# Reading a Nanobody Interface: Mutations Against a HalOD1 Output Domain

The target was a HalOD1 output domain-containing protein from the archaeon *Natronomonas salina*; the chain shown may be one domain of it. The binder was a nanobody, a single antibody domain that usually grips its target through three variable loops, CDR1 to CDR3. Nothing was tested at the bench: the structures were modelled, and each effect was judged from how convincing a structure-prediction model found the interface.

Target: MGSETLQEHGSTESVVVTILSEIAQREGDPPEELSPPLYDVIDPDVLETLFSNPSYSASRDTITLEFTYLDYRIAVRGPDDIEISAV

Starting design: QVQLVESGGGLVQAGGSLRLSCAASGRTDSINAIGWFRQAPGKEREFVAAINRRRPVRYYADSVKGRFTISRDNAKNTVYLQMNSLKPEDTAVYYCAALLNPRLNPVEESAYDYWGQGTQVTVSS

In silico complex, binder last:
């Protein structure tokens, strides 16, 4: 109804897209120009499967996935909890 | 046809450190990931940490993130779990396990094909 609603065309809170967009912004490049590609470092399907199926046990820990890409340390706990810091 | 042997467990005071080792033998080239799980008395076995064999990716349960570090020495076919700032709640039998199928998630206990016998870690206050 209101055009002020966020446009979520993909509506996917994709961890992969978020990581690439954030790193591209920090690098000053378009995401498609990032090299090497992210899949050289981590299988994107693992990222999406781990965090798109929120089988969170109330008694169990959240999982942190940690890797390094383009000299950034990336720690992911969920689609809304991604930490990116320069190494 | 993978065998896993854990070592390095023991008794340590709270705040102390231990390093666990998981030595793999057999068809180790088939391993995609090595994970550590732990089971305290009366509790279900829970995920602790995992590391991919070929990719630079590590996984941690949030309760150990920042205190535990998983690493590997490919020349020795050995994965290590460095446990710092140990707490009494870290007391458990620690198991290493090998995951062969690269399409399965290393945090899921049911994805693992081979299991070690476990090593006891006891953290006293």
């Amino acid at each position: 109804m209101g055009s002020e609603t966020l446009q979520e065309h993909g509506s996917t809170e994709s961890v992969v897209v978020t990581i690439l967009s954030e790193i591209a912004q920090r690098e000053g490049d378009p995401p498609e120009e990032l090299s090497p590609p992210l899949y050289d470092v981590i299988d994107p399907d693992v990222l999406e499967t781990l965090f798109s199926n929120p089988s969170y046990s109330a008694s169990r820990d959240t999982i942190t996935l940690e890797f390094t890409y383009l000299d950034y340390r990336i720690a992911v706990r969920g689609p809304d909890d991604i930490e990116i810091s320069a190494v | 046809q993978v065998q896993l042997v854990e070592s390095g467990g023991g008794l340590v005071q709270a705040g102390g450190s231990l390093r666990l080792s998981c030595a793999a033998s057999g068809r180790t080239d088939s391993i995609n990931a090595i994970g550590w799980f732990r089971q305290a008395p009366g509790k279900e076995r829970e995920f602790v940490a995992a590391i991919n064999r070929r990719r630079p990716v590590r996984y941690y349960a949030d309760s150990v993130k920042g205190r535990f570090t998983i690493s590997r020495d490919n020349a020795k076919n050995t994965v290590y779990l460095q446990m710092n700032s140990l707490k009494p709640e870290d007391t458990a039998v620690y198991y290493c396990a090998a995951l062969l199928n690269p399409r399965l998630n290393p945090v899921e206990e049911s994805a693992y094909d081979y299991w070690g016998q476990g090593t006891q870690v006891t953290v006293s206050s």

Residues are numbered sequentially along each chain, not by an antibody scheme.

The starting design sat mainly on its CDR2 and the framework just after it. In CDR2, the binder's Arg55 hydrogen-bonded to the backbone of target Tyr39 and packed on Ile42, Pro56 rested on Val41, Val57 met Ile42 and Leu65, and Tyr59 covered Leu50 and Leu65. Binder Arg58 paired with target Glu66 twice, through a salt bridge and through backbone hydrogen bonding. Further backbone pairing joined binder Tyr60 to target Thr64 and binder Asp62 to target Thr62, while Asp62 also formed a salt bridge with Arg77. From CDR3, Val107 packed on target Leu50 and Ile63.

The target surface was therefore mixed: a nonpolar patch (Val41, Val46, Leu50, Ile63, Leu65) bordered by charged residues such as Glu66 and Arg60. Each candidate below changed the running best, the highest-ranked design up to that point.

## 1. p.Arg55Tyr + p.Val57Glu + p.Val107Arg

This candidate combined two CDR2 mutations with one in CDR3, and together they were predicted to weaken binding greatly. The starting design remained the running best. Val57 and Val107 had both packed on nonpolar target residues, and Arg55 had held the backbone of Tyr39. None of the three replacements was placed with confidence, so their new contacts are unknown. A likely contributor is the charge that glutamate and arginine brought to greasy surroundings, though the three effects cannot be separated.

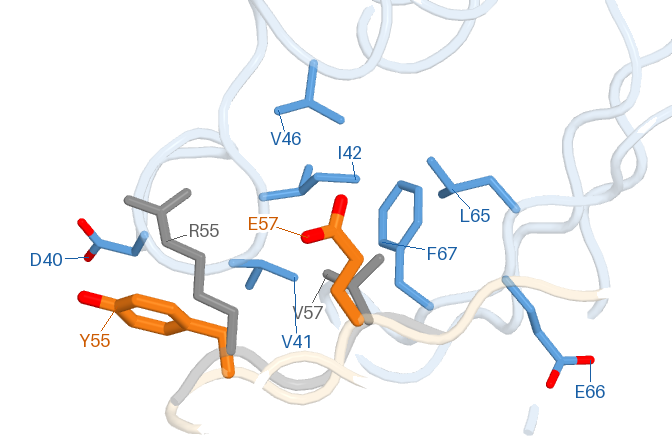
p.Arg55Tyr and p.Val57Glu (old side chains gray, new ones orange) laid onto the earlier design's pose, near target Val41, Ile42, Leu65 and Glu66 (blue). Only one of the repeated predictions is pictured each time, with dashes for its possible hydrogen bonds; the text counts only contacts that most of the models share.

## 2. p.Pro56Asn + p.Arg58Ser + p.Tyr59His

Three neighboring CDR2 residues changed at once, and the candidate ranked far worse, leaving the running best in place. Before, Pro56 had packed on target Val41, Arg58 had bridged to Glu66, and Tyr59 had covered Leu50 and Leu65. Afterward the model gave no trustworthy position for any of them. Serine is short and uncharged, so it could not have kept the salt bridge to Glu66; that may be part of the loss, but the trio hides each share.

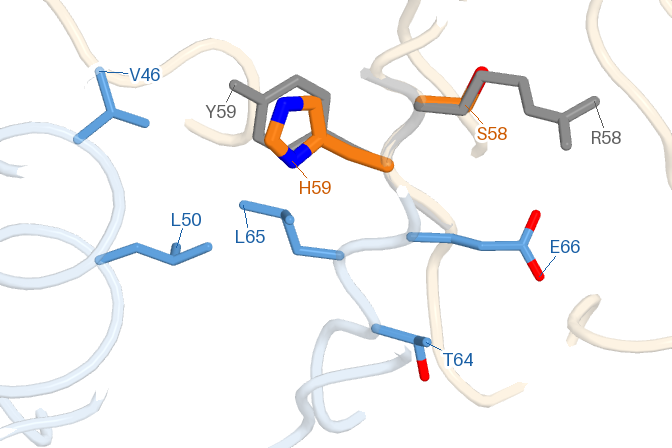
p.Tyr59His and p.Arg58Ser laid onto the earlier design's pose, near target Leu50, Leu65 and Glu66.

## 3. p.Pro56Ala

Here a single CDR2 mutation trimmed proline to alanine, and it was predicted to be strongly deleterious. The running best did not change. Pro56 had packed on target Val41; the position of Ala56 could not be modelled reliably. Alanine offers less nonpolar surface, which may have mattered, yet so large a drop is more than one lost contact readily explains.

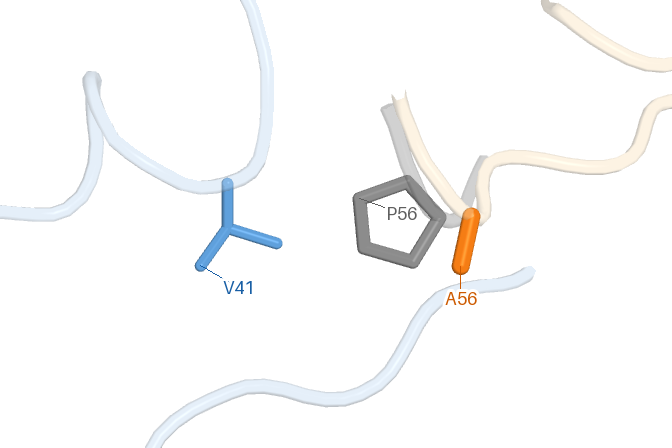
p.Pro56Ala beside target Val41.

## 4. p.Arg55Tyr + p.Tyr59Asp

With these two CDR2 mutations, predicted affinity was much lower, and the running best was kept. Arg55 had hydrogen-bonded to the backbone of Tyr39 and packed on Ile42, while Tyr59 had lain against target Leu50 and Leu65. Neither new side chain settled into a dependable pose. Aspartate's negative charge probably suited the two leucines poorly, but the pair does not reveal how much Tyr55 contributed.

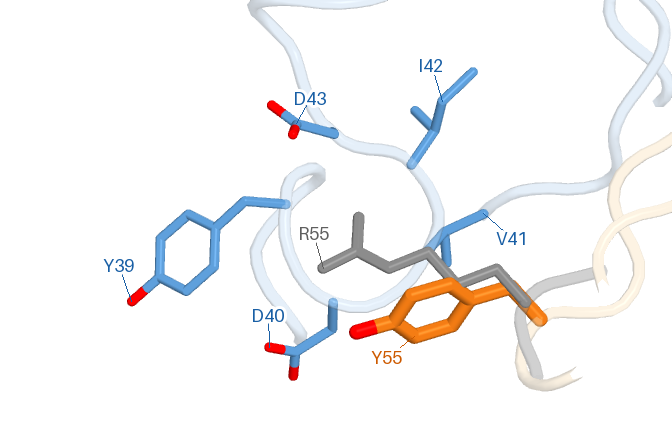
p.Arg55Tyr laid onto the earlier design's pose, near target Tyr39, Val41 and Ile42.

## 5. p.Val57Pro

Proline replaced valine in the middle of CDR2, and this alone was expected to reduce affinity sharply; the running best stood. Val57 had packed on target Ile42 and Leu65, whereas Pro57 had no confidently predicted contacts. Since proline is also nonpolar, lost greasiness is a poor explanation. Its rigid ring may not have suited the loop here, though the contacts cannot confirm that.

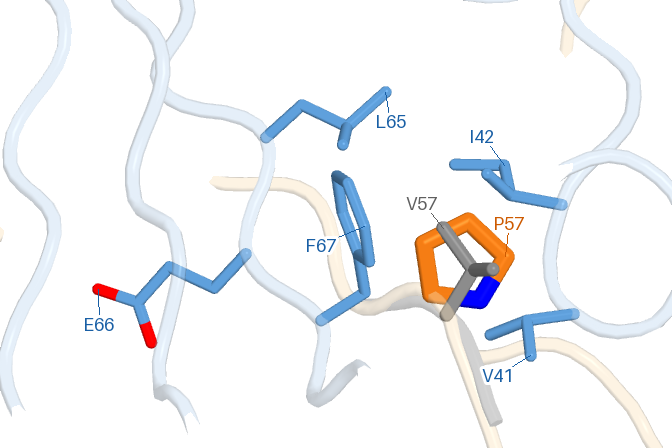
p.Val57Pro near target Ile42, Leu65 and Phe67.

## 6. p.Pro56Leu + p.Arg58Tyr + p.Arg103Pro

Two CDR2 mutations came with one in CDR3, and the set was predicted to be essentially neutral. It was not carried forward. Leu56 left Val41 and only grazed target Glu66, Phe67 and Thr68. Tyr58 gave up arginine's salt bridge to Glu66 but kept the backbone pairing and packed on the same residue. Binder Lys65 also came to pack on Glu66, while position 103 had no steady target contact before or after. The new packing may have offset the lost charge pairing.

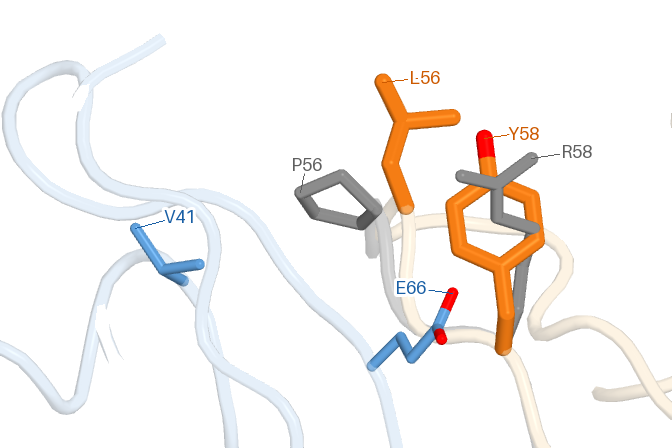
p.Arg58Tyr and p.Pro56Leu near target Val41 and Glu66.

## 7. p.Tyr59Met

Methionine took the place of tyrosine at CDR2 position 59, with hardly any predicted effect on binding, so the running best stayed as it was. The contacts agreed: like Tyr59, Met59 packed on target Leu50 and Leu65. Methionine is long and nonpolar, which probably let it cover the same leucines without an aromatic ring.

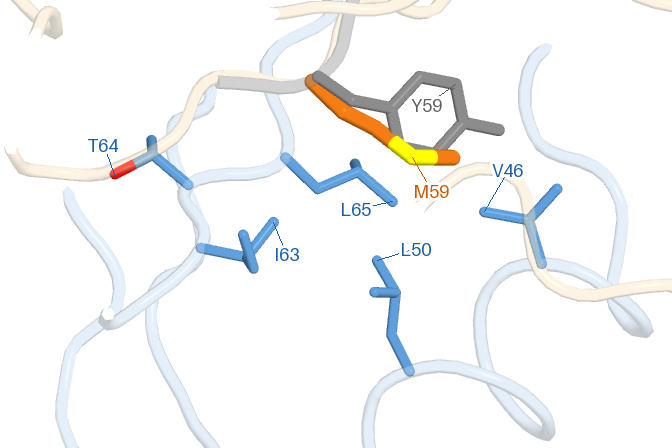
p.Tyr59Met near target Leu50 and Leu65.

## 8. p.Val57Asn + p.Tyr59Leu

This pair of CDR2 mutations ranked worse, and the running best was retained. Val57 had packed on target Ile42 and Leu65, and Tyr59 on Leu50 and Leu65; the replacements were not confidently placed. Asparagine put a polar group where valine had met nonpolar residues, a plausible source of trouble. Whether Leu59 helped or hurt cannot be read from the pair.

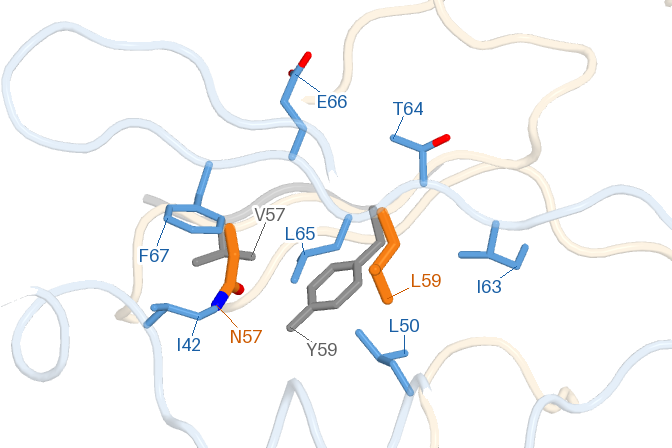
p.Val57Asn and p.Tyr59Leu near target Ile42, Leu50 and Leu65.

## 9. p.Tyr59Lys

Lysine was tried alone at position 59 and was predicted to weaken binding by a wide margin. The running best was unchanged. Tyr59 had lain on target Leu50 and Leu65, but no reliable pose emerged for Lys59. Lysine is long enough to cover some nonpolar surface, so its positive charge beside the leucines is the likelier problem.

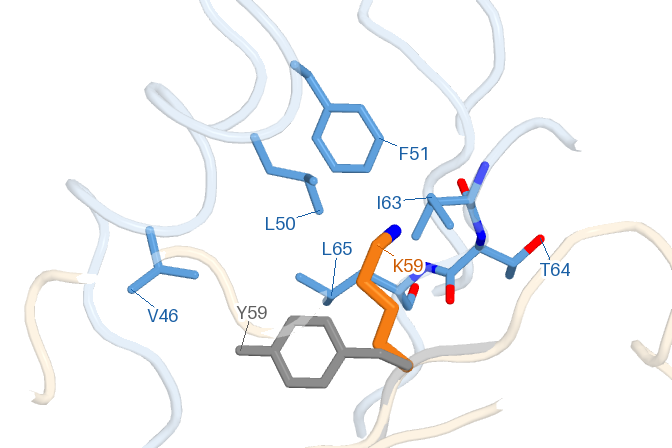
p.Tyr59Lys laid onto the earlier design's pose, near target Leu50, Ile63 and Leu65.

## 10. p.Arg58Trp

Tryptophan replaced arginine in CDR2, and this single mutation was predicted to strengthen binding, making the candidate the new running best. Trp58 lost the salt bridge to target Glu66 but kept the backbone pairing, and it packed on both Glu66 and Phe67. Nearby, Pro56 gained backbone pairing and packing with Thr68, while Arg55 moved its hydrogen bond from the backbone of Tyr39 to that of Asp40. Tryptophan's broad aromatic surface probably suited Phe67 well enough to repay the lost salt bridge.

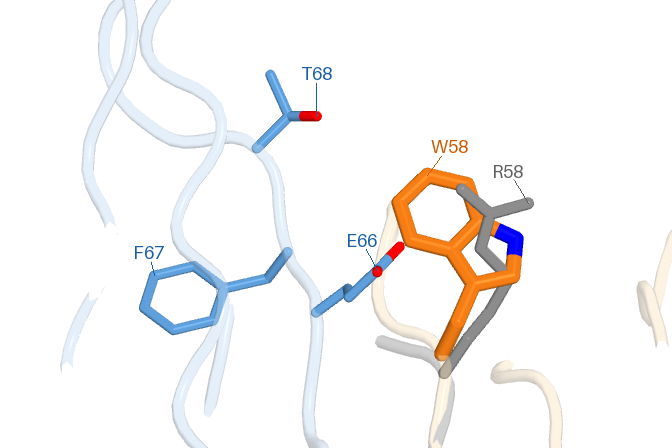
p.Arg58Trp near target Glu66, Phe67 and Thr68.

## 11. p.Asn32Asp + p.Arg55Met

One mutation in CDR1 and one in CDR2 were added to the Trp58 design. Predicted affinity was higher, and the candidate became the running best. Met55 gave up arginine's hydrogen bond to the backbone of Asp40 but still packed on target Val41, which Pro56 no longer touched. In CDR3, Asn105 gained a hydrogen bond to Tyr56. Position 32 had no steady target contact either way. Nonpolar methionine suits Val41, a possible reason for the gain, although Asp32's share is unknown.

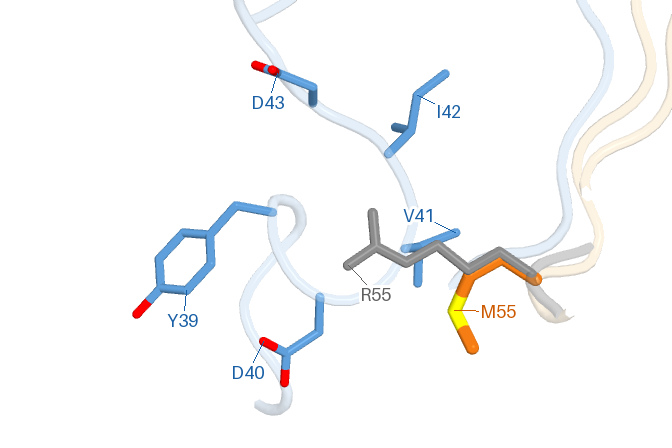
p.Arg55Met near target Asp40 and Val41.

## 12. p.Arg53Leu + p.Met55Pro + p.Asn105Leu

Two CDR2 mutations and one in CDR3 were made together, and they were predicted to enhance affinity greatly; this candidate became the running best. Leu105 exchanged asparagine's hydrogen bond to target Tyr56 for packing on Val46, Leu50 and Tyr56. Pro55 stayed on Val41, and residue 53 had no steady contact before or after. Elsewhere, Tyr59 reached Val46 and Val107 reached Arg60, while Pro56 lost its contacts with Thr68 and Val57 left Val41. The nonpolar match at position 105 is the most visible change, but the gain belongs to the trio.

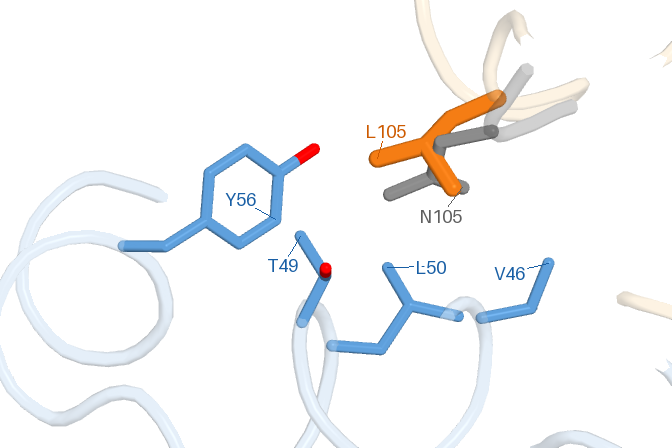
p.Asn105Leu near target Val46, Leu50 and Tyr56.

## 13. p.Pro56Val + p.Leu105Phe

A CDR2 mutation was paired with one in CDR3, and the candidate ranked far worse, so the running best was kept. Position 56 merely brushed target Phe67 with either residue. Phe105 held all of leucine's contacts and added Thr49, yet Tyr59 lost Val46 and binder Glu108 no longer packed on Tyr56. Phenylalanine's bulk may have disturbed these neighbors. The contacts do not account for the size of the drop, and the pair leaves Val56's part open.

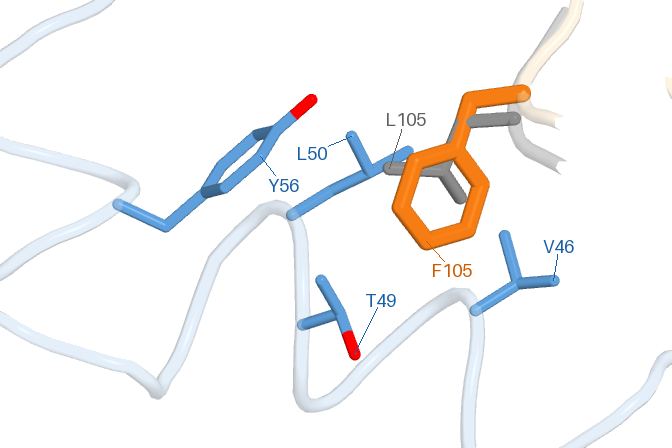
p.Leu105Phe near target Val46, Thr49, Leu50 and Tyr56.

## 14. p.Val107Lys

Lysine replaced valine near the end of CDR3, and the mutation was predicted to be deleterious, leaving the running best unchanged. Lys107 kept target Ile63, gained Leu50 and Tyr56, and lost Arg60, while Tyr59 withdrew from Val46. The new contacts did not pay off, perhaps because a positive charge was a poor partner for Leu50 and Ile63.

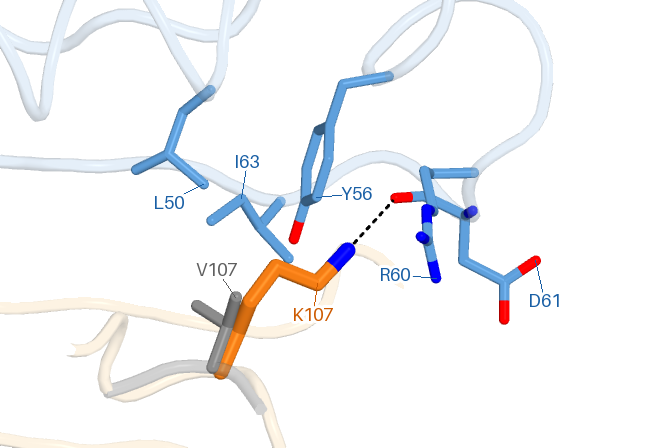
p.Val107Lys near target Leu50, Tyr56, Arg60 and Ile63.

## 15. p.Leu105Phe

This time phenylalanine was tested at position 105 on its own, and it was expected to reduce affinity. The running best held. Phe105 packed on target Val46, Thr49 and Tyr56 but missed Leu50; Tyr59 again lost Val46, and Glu108 again stopped packing on Tyr56. Both residues are nonpolar, so the larger ring's fit is the likelier issue. Phenylalanine was therefore unfavorable even without Val56, although the drop was smaller than for the earlier pair.

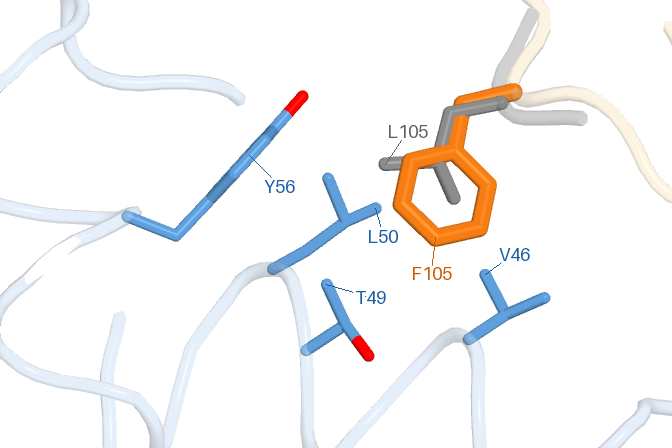
p.Leu105Phe, alone, near target Val46, Thr49, Leu50 and Tyr56.

## 16. p.Pro55Leu + p.Trp58Ile

Both mutations lay in CDR2, and predicted affinity was lower with them, so neither was carried forward. Leu55 still packed on target Val41. Ile58 preserved the backbone pairing with Glu66 but lost tryptophan's packing on Glu66 and Phe67. New packing by Tyr59 on Ile63 and by Tyr60 on Glu66 did not compensate. Isoleucine's smaller, nonaromatic side chain may explain part of the loss; Leu55's effect remains unresolved.

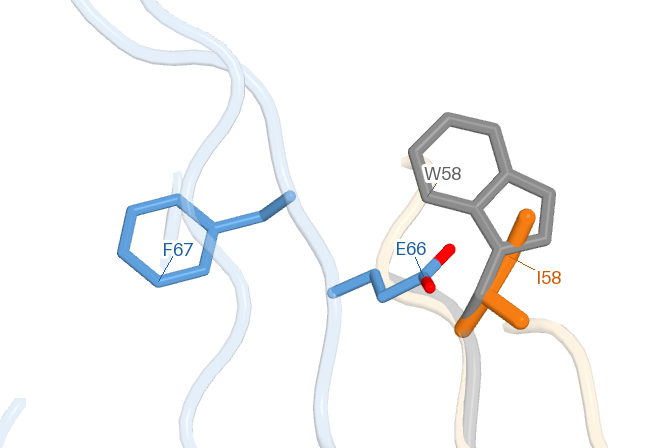
p.Trp58Ile near target Glu66 and Phe67.

## 17. p.Pro55Arg

Arginine, the residue originally at position 55, was returned there by itself, and the candidate ranked worse than the running best, which stayed. Arg55 packed on target Val41 and hydrogen-bonded to the backbone of Tyr39. Pro56 also regained Val41 and backbone pairing with Thr68, and Lys65 packed on Glu66; only Tyr59's contact with Val46 was lost. The contacts alone do not explain the decline: more of them did not mean a better predicted interface.

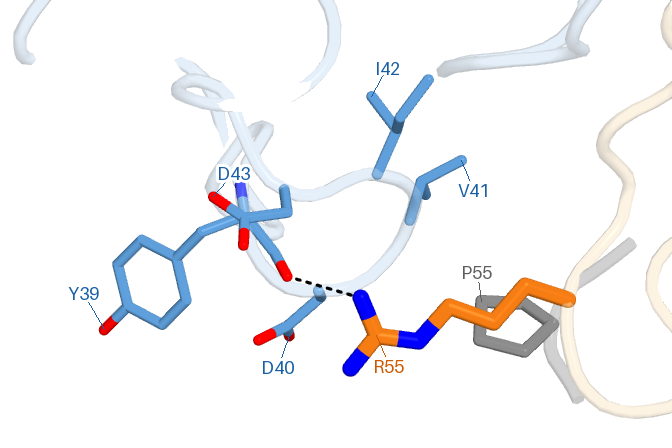
p.Pro55Arg near target Tyr39, Asp40 and Val41.

## 18. p.Tyr59Phe + p.Leu105Tyr

A CDR2 mutation joined one in CDR3, and together they were predicted to weaken binding; the running best was not replaced. Phe59 kept target Leu50 and Leu65 but lost Val46. Tyr105 packed on Val46, Thr49 and Tyr56 and hydrogen-bonded to Thr49, but gave up Leu50. The backbone of Val107 gained a hydrogen bond to Arg60, while Glu108 ceased packing on Tyr56. Tyrosine's larger, more polar side chain may have suited this patch less well than leucine, though Phe59 could also have contributed.

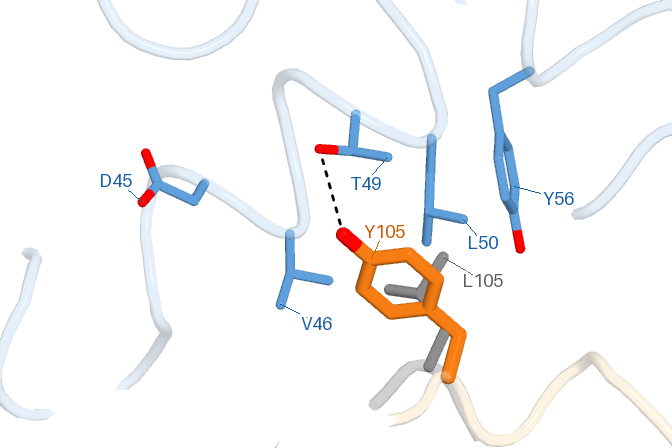
p.Leu105Tyr near target Val46, Thr49, Leu50 and Tyr56.

## The final design

The overall best was the design reached with p.Arg53Leu + p.Met55Pro + p.Asn105Leu, which also carried Asp32 and Trp58. It ranked far better than the starting design, and its interface was predicted with confidence.

Final design: QVQLVESGGGLVQAGGSLRLSCAASGRTDSIDAIGWFRQAPGKEREFVAAINLRPPVWYYADSVKGRFTISRDNAKNTVYLQMNSLKPEDTAVYYCAALLNPRLLPVEESAYDYWGQGTQVTVSS

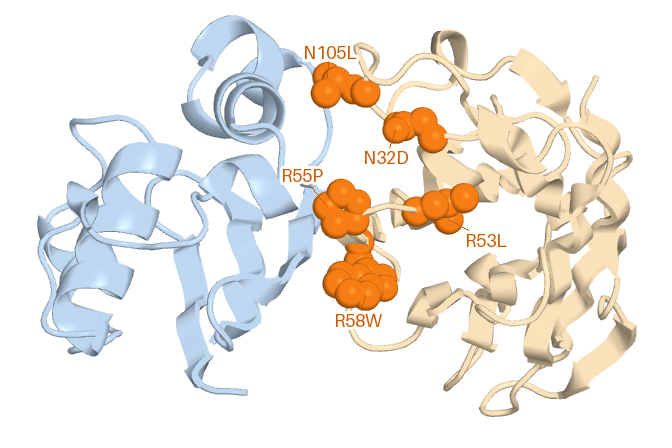
The whole final complex, with the target pale blue, the binder pale orange, and the side chains that differ from the start shown as orange spheres.

## What this target wants from a binder

The predictions favored a nonpolar core framed by backbone pairing and a few charge pairs. In CDR2, position 58 favored tryptophan, which packed on target Glu66 and Phe67 while keeping the backbone pairing. Arginine ranked lower in a direct comparison, and tyrosine was neutral within a trio. Position 59 needed a side chain that covers Leu50 and Leu65: tyrosine or methionine served, whereas lysine was strongly unfavorable.

At position 57, valine was the safest choice. Proline alone was harmful, and the candidates with glutamate or asparagine there also lost ground. Position 55 favored proline against Val41 in the final setting, where arginine ranked worse despite its extra contacts. Position 56 is harder to read: alanine was very unfavorable, yet leucine was tolerated alongside other mutations.

In CDR3, leucine at position 105 matched Val46, Leu50 and Tyr56, and phenylalanine there was unfavorable even alone. Position 107 favored valine over lysine, and the trio containing arginine fared badly too. Beside them, Glu108 bridged to Arg60 in the final model. The framework's share, backbone pairing from Tyr60 and Asp62 and the salt bridge from Asp62 to Arg77, was never mutated, so keeping it is a cautious choice, not a tested one.

What to avoid, then, is charge facing the nonpolar patch, and extra bulk at position 105. The benefits of Asp32 and Leu53 remain unproven, since neither touched the target steadily or was tested alone. A longer list of contacts is not in itself a sign of a better design.